Student: Which surface of the target, a DUF2190 family protein from Vibrio, does this nanobody cover?

Target sequence: MRKLYDGKSLTLKAPAGGVTKGKLIKFGDMVLLPAETAKQGEEFTGLFSGIYGDLAIDSGSTPQYAGEKAFLKDGTHELTTSATGNTHCGYFVTTDSEKALILQGLG

Starting nanobody: QVQLVESGGGLVQAGGSLKVSCAASGRIGEDYVMAWFRQAPGKEREFVSGIILTRFTSYADSVKGRFTISRDNTKNTVSLQMDSLKPEDTAVYYCAAISILGFGGRDPENWAYWGQGTQVTVSS

This is the structural model for those sequences.
Amino acid sequence: MRKLYDGKSLTLKAPAGGVTKGKLIKFGDMVLLPAETAKQGEEFTGLFSGIYGDLAIDSGSTPQYAGEKAFLKDGTHELTTSATGNTHCGYFVTTDSEKALILQGLG
Amino acid sequence: QVQLVESGGGLVQAGGSLKVSCAASGRIGEDYVMAWFRQAPGKEREFVSGIILTRFTSYADSVKGRFTISRDNTKNTVSLQMDSLKPEDTAVYYCAAISILGFGGRDPENWAYWGQGTQVTVSS
Repeated sequence: MRKLYDGKSLTLKAPAGGVTKGKLIKFGDMVLLPAETAKQGEEFTGLFSGIYGDLAIDSGSTPQYAGEKAFLKDGTHELTTSATGNTHCGYFVTTDSEKALILQGLG
Repeated sequence: QVQLVESGGGLVQAGGSLKVSCAASGRIGEDYVMAWFRQAPGKEREFVSGIILTRFTSYADSVKGRFTISRDNTKNTVSLQMDSLKPEDTAVYYCAAISILGFGGRDPENWAYWGQGTQVTVSS
């Protein structure tokens, strides 16, 4: 992950399976970006806002423009443009050479 | 409180060019997404162009390749260069702003601050 704009975070205990730095997770109704890797039960910093690049995007998704809705693909760490069955987590920001997420993990 | 003031509207012949500008009061900086919307008579306000930070730009399909949005954070301004103008571009052009973290997409209802608009008229 790469930070483009400062956001806010929570300190939480990692769920079953742990968390990996830079891999988005669904945590209850939230979408969080772990700032560090942690094993189950260890504390970690979960980012819920900001702008972040170098995130995984589902291979079937091609964000077309800045301001396009972004969803976390259910059961994965990947962003998708598809709303159905997935959790809204912010907006894509793109150039011809750069893709990033405005993270809005609390709603 | 953010206040936005547009300028640069006017009358131009089809095929011509015009630049509209938006000055913001207070320090908006890179904390805000800036956009241009327009409203033609009898139509709903529609997204034209937006800019996030200084480099993430987007355009409505109807203006791609003809319009260029730019932003000068030192002067606290955003501009829209409009080339190859068509009569269909005739509208009141509005500057809009919202915080990056409150950004809600292109729908006009999701924007927090608005200017009073500047008229652009493109004659045949």

Tutor: A patch of strands and loops, including the target's Tyr5, Ile51, Tyr91, Val93 and Ile102, with charged residues nearby. Numbering runs sequentially along each chain, without an antibody scheme. All structures and outcomes here are computed, with no affinity measurements behind them.

Student: The binder's CDR2 Ser58 rests on target Ala66 and hydrogen-bonds to its backbone. Say we engineer S58E. Predicted gain, loss, or no real change?

Tutor: A large loss, with no reliable binding pose. Glutamate may be too long to sit so near the target's backbone.

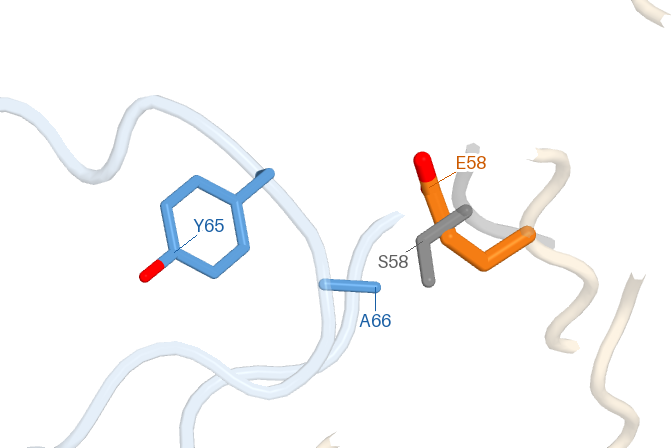
S58E near target Tyr65 and Ala66, with the old side chain gray, the new one orange and target residues blue. Here and below, any dashes link polar atoms that lie close in one sampled model; the text goes by what most predictions agree on, which may be fewer bonds.

Student: CDR3 Leu101 touches target Tyr5 and Ser49, and its backbone bonds to target Gln104. Would L101E improve predicted binding?

Tutor: Yes, an improvement, and it becomes the running best. Glu101 gives up that packing, keeps the backbone bond and forms a salt bridge with target Lys8. Pairing those charges probably helps.

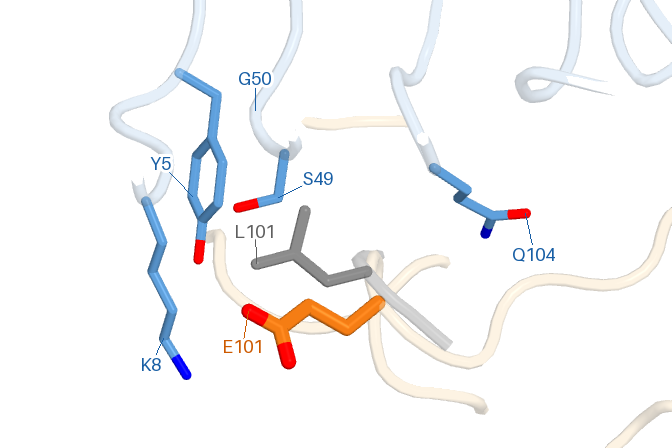
L101E with target Tyr5, Lys8, Ser49 and Gln104.

Student: Binder Ser58 now just grazes target Ala66, as CDR3 Gly104 does target Tyr91. Quick check on S58R+G104F: gain, loss, or wash?

Tutor: A large predicted loss. Arg58 contacts target Tyr65 and Ala66, and Phe104 meets Tyr91, but binder Arg106 loses Tyr65. The added bulk may displace neighbors, though neither replacement can be singled out.

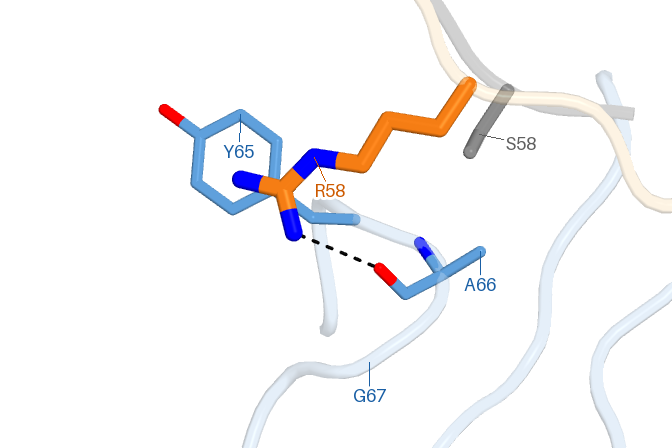
S58R with target Tyr65, Ala66 and Gly67.

Student: CDR2 Phe56 lies against target Leu4, Val93, Thr94 and Glu98. Say we introduce F56L. What is predicted?

Tutor: No real change, so we keep the running best. Leu56 retains only Glu98, so the contacts don't explain the tie. A fairly large nonpolar side chain may suffice.

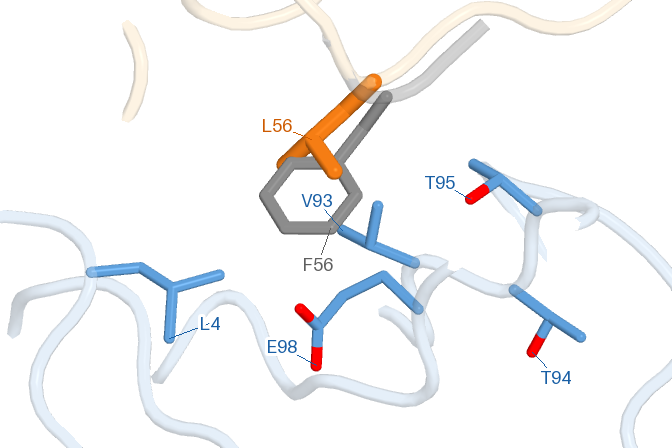
F56L with target Leu4, Val93, Thr94, Thr95 and Glu98.

Student: CDR2 Ile52 nestles against target Val93 and Ile102. Would the I52P candidate improve on the running best?

Tutor: No, a major predicted setback, without a dependable pose. Proline restricts the backbone and removes its amide hydrogen, which may distort CDR2.

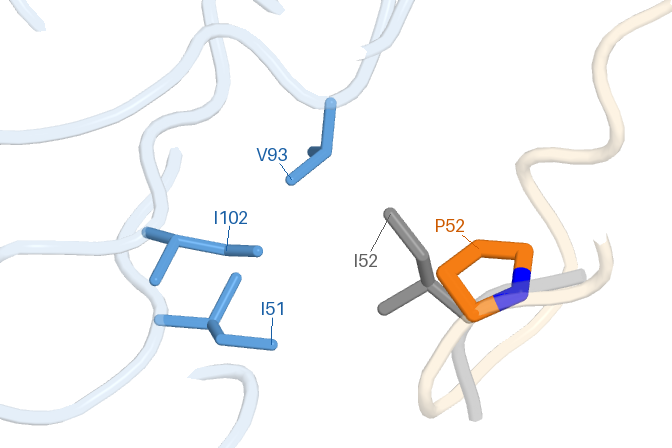
I52P laid onto the earlier pose, with target Ile51, Val93 and Ile102.

Student: CDR1 Asp31 hydrogen-bonds to target Tyr5. Quick check on D31R: gain, loss, or wash?

Tutor: A predicted wash, so Asp31 stays. Arg31 leans on Tyr5 instead, and binder Glu101 loses its bridge to target Lys8. The new packing may compensate, so that bridge alone doesn't decide the outcome.

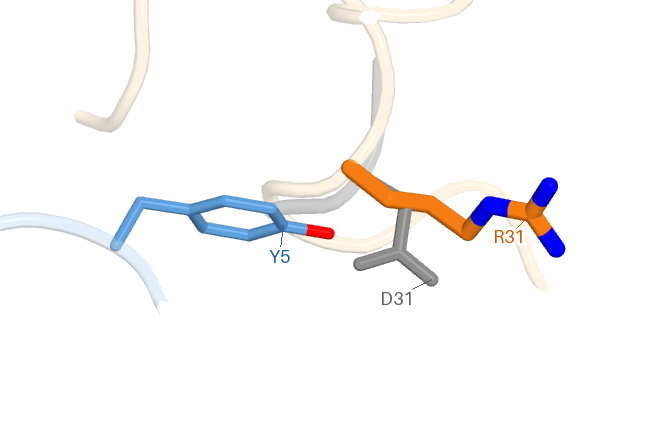
D31R beside target Tyr5.

Student: CDR3 Arg106 lies against target Tyr65. Say we make R106I. Gain, loss, or no real change?

Tutor: A predicted loss. Ile106 still touches Tyr65, but binder Asp31 trades its hydrogen bond to target Tyr5 for packing, and binder Leu53 leaves target Ile51. Perhaps the shorter, branched side chain shifts the binder's seating.

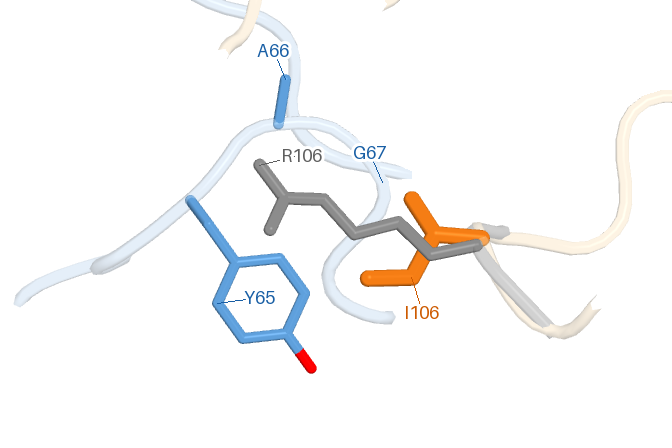
R106I with target Tyr65, Ala66 and Gly67.

Student: Binder Gly104 only brushes target Tyr91. Would swapping in the G104Y candidate help?

Tutor: No, a large predicted setback. Tyr104 hardly touches Tyr91 either, so contacts offer little explanation. CDR3 may need a bend that glycine makes most easily.

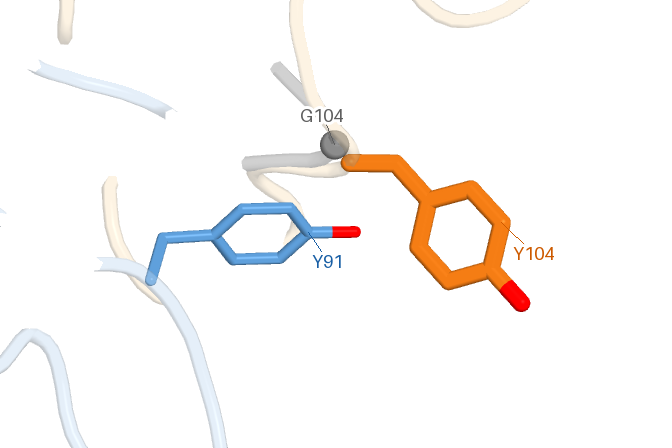
G104Y beside target Tyr91.

Student: CDR1 Glu30 skims target Tyr5, while binder Ile52 sits on target Val93 and Ile102. E30D+I52V: gain, loss, or wash?

Tutor: A predicted gain, and both replacements enter the running best. Their own contacts stay the same, but binder Arg55 and Phe56 pick up target Thr95, and Asp31 packs against target Tyr5. Shorter side chains may let the loops settle closer, though the credit can't be divided.

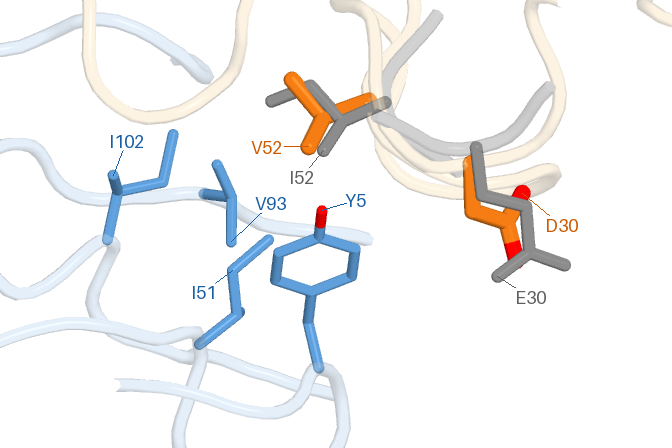
E30D+I52V with target Tyr5, Ile51, Val93 and Ile102.

Student: Binder Phe56 now spans target Leu4, Val93, Thr94, Thr95 and Glu98. Say we engineer F56N. Which way does the prediction go?

Tutor: A large loss. Asn56 merely grazes target Thr94 and Ser97, and binder Val52 loses target Ile102. A small polar amide probably covers this partly nonpolar patch poorly.

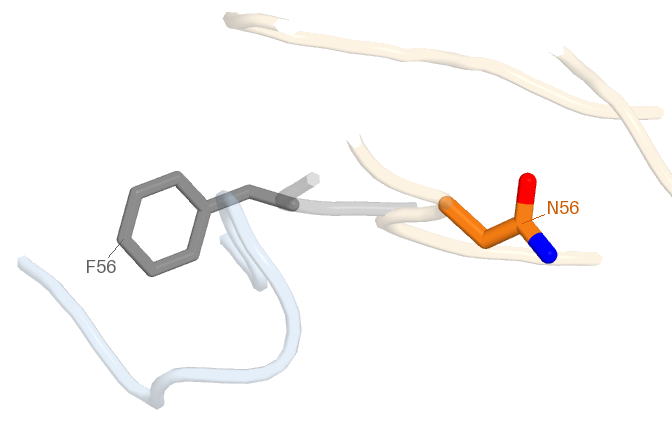
F56N with the old binder laid onto the new pose, and no target residue close enough to draw.

Student: Binder Asp31 bonds to and leans on target Tyr5, and Phe56 covers its patch. Would D31T+F56S improve the running best?

Tutor: No, a severe predicted setback, with no trustworthy pose. Serine may fall short as asparagine does, but Thr31 could contribute too.

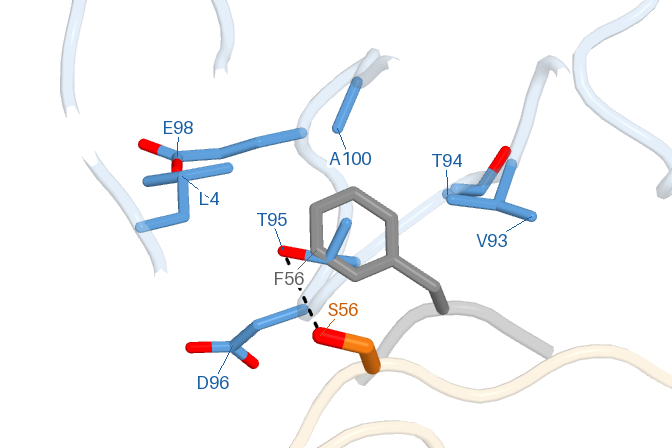
F56S with target Leu4, Val93, Thr94, Thr95 and Glu98.

Student: Take binder Phe56 again, on the patch around target Leu4 and Val93. F56W: gain, loss, or wash?

Tutor: A predicted wash, so Phe56 stays. Trp56 keeps the patch and reaches target Lys99 and Ala100, while binder Arg55 loses target Thr95. There seems to be room for a larger ring, but little reward.

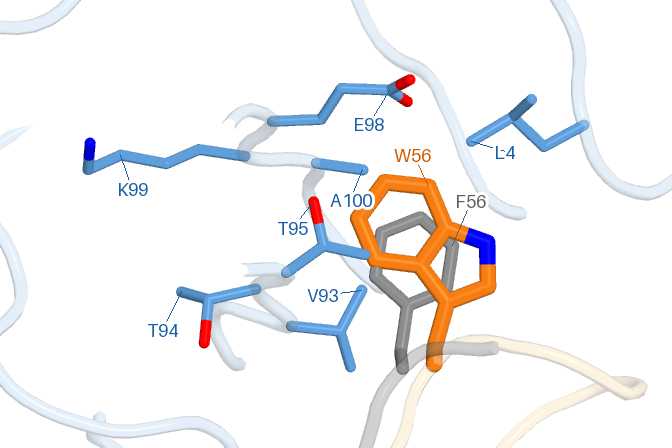
F56W with target Leu4, Val93, Thr94, Glu98, Lys99 and Ala100.

Student: Say we make F56V+G104L, changing the binder's ring on that patch and its glycine beside target Tyr91. Gain, loss, or no real change?

Tutor: A large predicted loss, and no convincing pose. Valine may be too short, or leucine may hinder the CDR3 bend; this candidate can't separate the two.

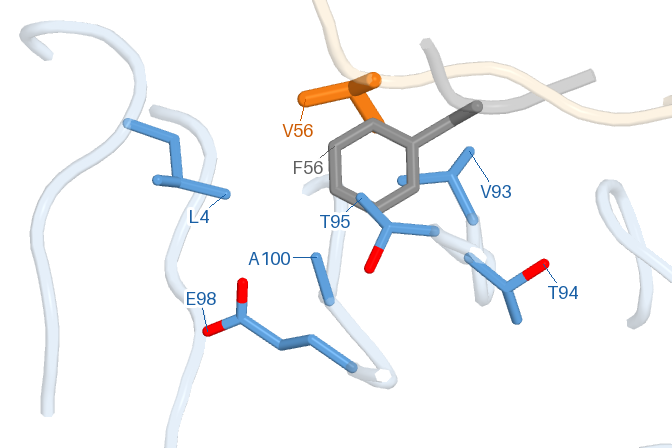
F56V with target Leu4, Val93, Thr94, Thr95 and Glu98.

Student: CDR3 Phe103 sits against target Gly67, Tyr91 and Ile102, its backbone bonded to Gln104. Binder Gly104 brushes Tyr91. Would F103N+G104N be an improvement?

Tutor: No, a major predicted setback, with no credible pose. Losing the ring's hydrophobic packing, the glycine's flexibility, or both could explain it.

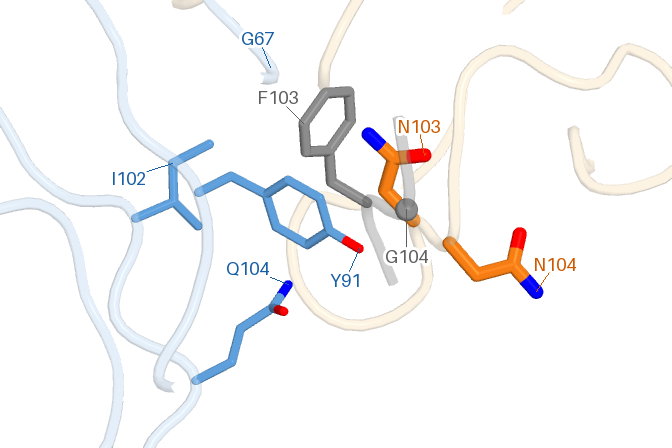
F103N+G104N laid onto the earlier pose, with target Gly67, Tyr91, Ile102 and Gln104.

Student: CDR2 Thr57 makes only glancing contact with target Ala66 and Thr94. Quick check on T57V?

Tutor: A predicted wash, so Thr57 stays. Valine has a similar shape and the same faint contacts, suggesting the hydroxyl contributes little.

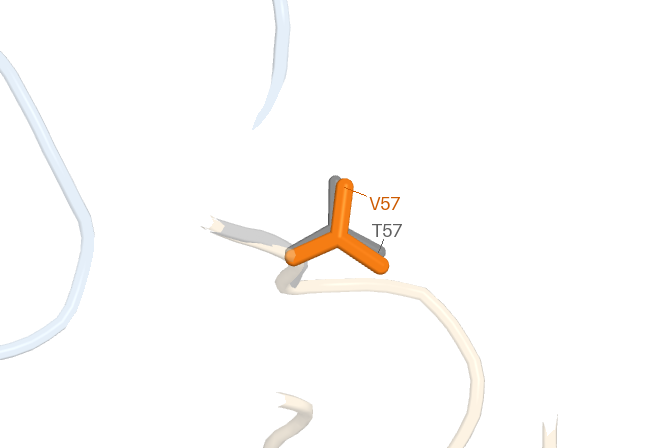
T57V, with no target residue close enough to draw.

Student: CDR2 Arg55 bridges to target Glu98 and touches Thr95, near the like-charged Arg2. Binder Phe103 sits by target Tyr91 and Ile102. Say we engineer R55S+F103H. What is expected?

Tutor: A large loss, with no reliable pose. Serine removes a possible repulsion but also the salt bridge, and histidine is more polar than phenylalanine. Either could be responsible.

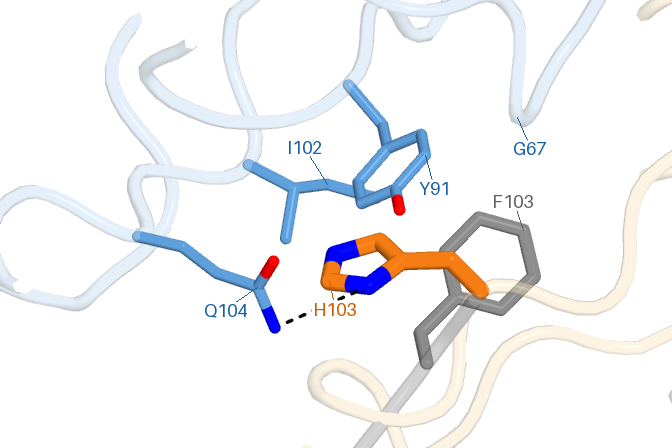
F103H with target Gly67, Tyr91, Ile102 and Gln104.

Student: CDR2 Leu53 rests on target Ile51. Would the L53G candidate beat the running best?

Tutor: No, a large predicted setback. Gly53 makes no lasting contact, binder Val52 loses target Val93, and binder Asp31 loses its bond to target Tyr5. Leucine probably both fills space and steadies the loop.

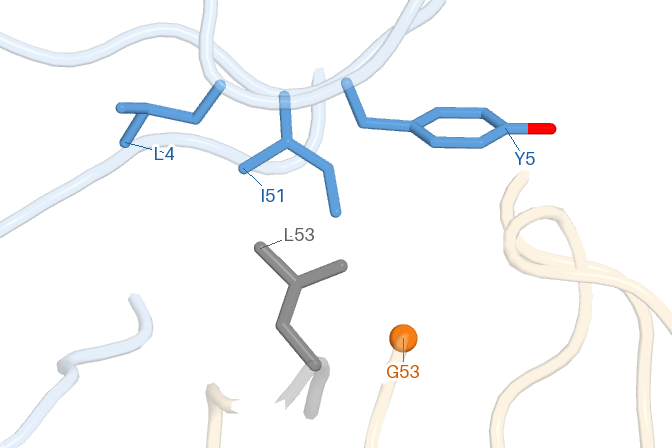
L53G with target Leu4, Tyr5 and Ile51.

Student: Binder Phe56 covers the patch at target Val93, and Phe103 the one at target Tyr91. F56M+F103E: gain, loss, or wash?

Tutor: A large predicted loss, without a dependable pose. Burying glutamate among nonpolar groups is a plausible cause, but methionine's part is unresolved.

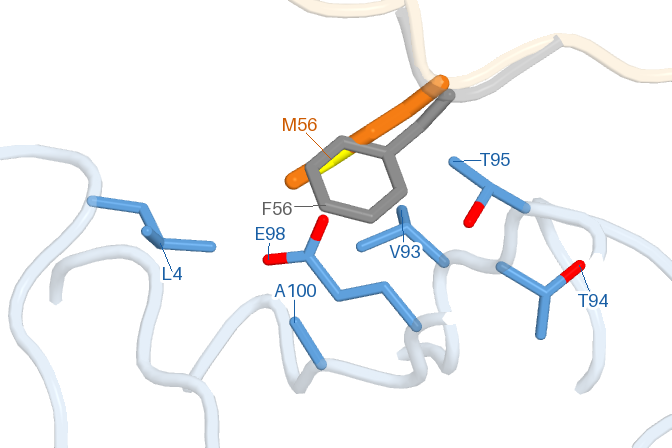
F56M laid onto the earlier pose, with target Leu4, Val93, Thr94, Thr95 and Glu98.

Student: Which design comes out best overall?

Tutor: The one carrying E30D+I52V+L101E. It is predicted to bind better than the start, with a confidently modelled interface.

Final nanobody: QVQLVESGGGLVQAGGSLKVSCAASGRIGDDYVMAWFRQAPGKEREFVSGIVLTRFTSYADSVKGRFTISRDNTKNTVSLQMDSLKPEDTAVYYCAAISIEGFGGRDPENWAYWGQGTQVTVSS

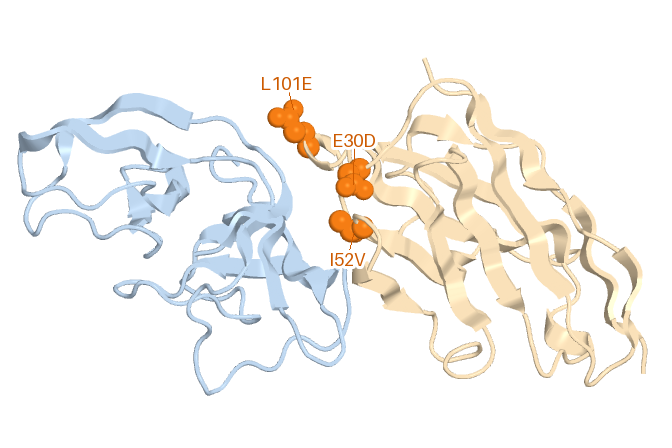
The final complex, with the target pale blue, the binder pale orange and side chains differing from the start as orange spheres.

Student: So what does this target want from a binder?

Tutor: The predictions favor a nonpolar center: binder Val52 against target Val93 and Ile102, Leu53 on target Ile51, and Ile100, never varied, on target Tyr5 and Ile51. Binder position 56 suits a large hydrophobic side chain, with phenylalanine, leucine and tryptophan comparable. Binder Phe103 against target Tyr91 and Ile102 looks worth keeping, though it only changes in paired replacements.

Around that center, they favor binder Glu101 facing target Lys8 and Arg106 on target Tyr65, and the best design retains Arg55 paired with target Glu98. Binder positions 31 and 57 show some tolerance. On the binder, the predictions argue against proline at 52, glycine at 53, small polar residues at 56, long charged residues at 58 and bulk in place of Gly104.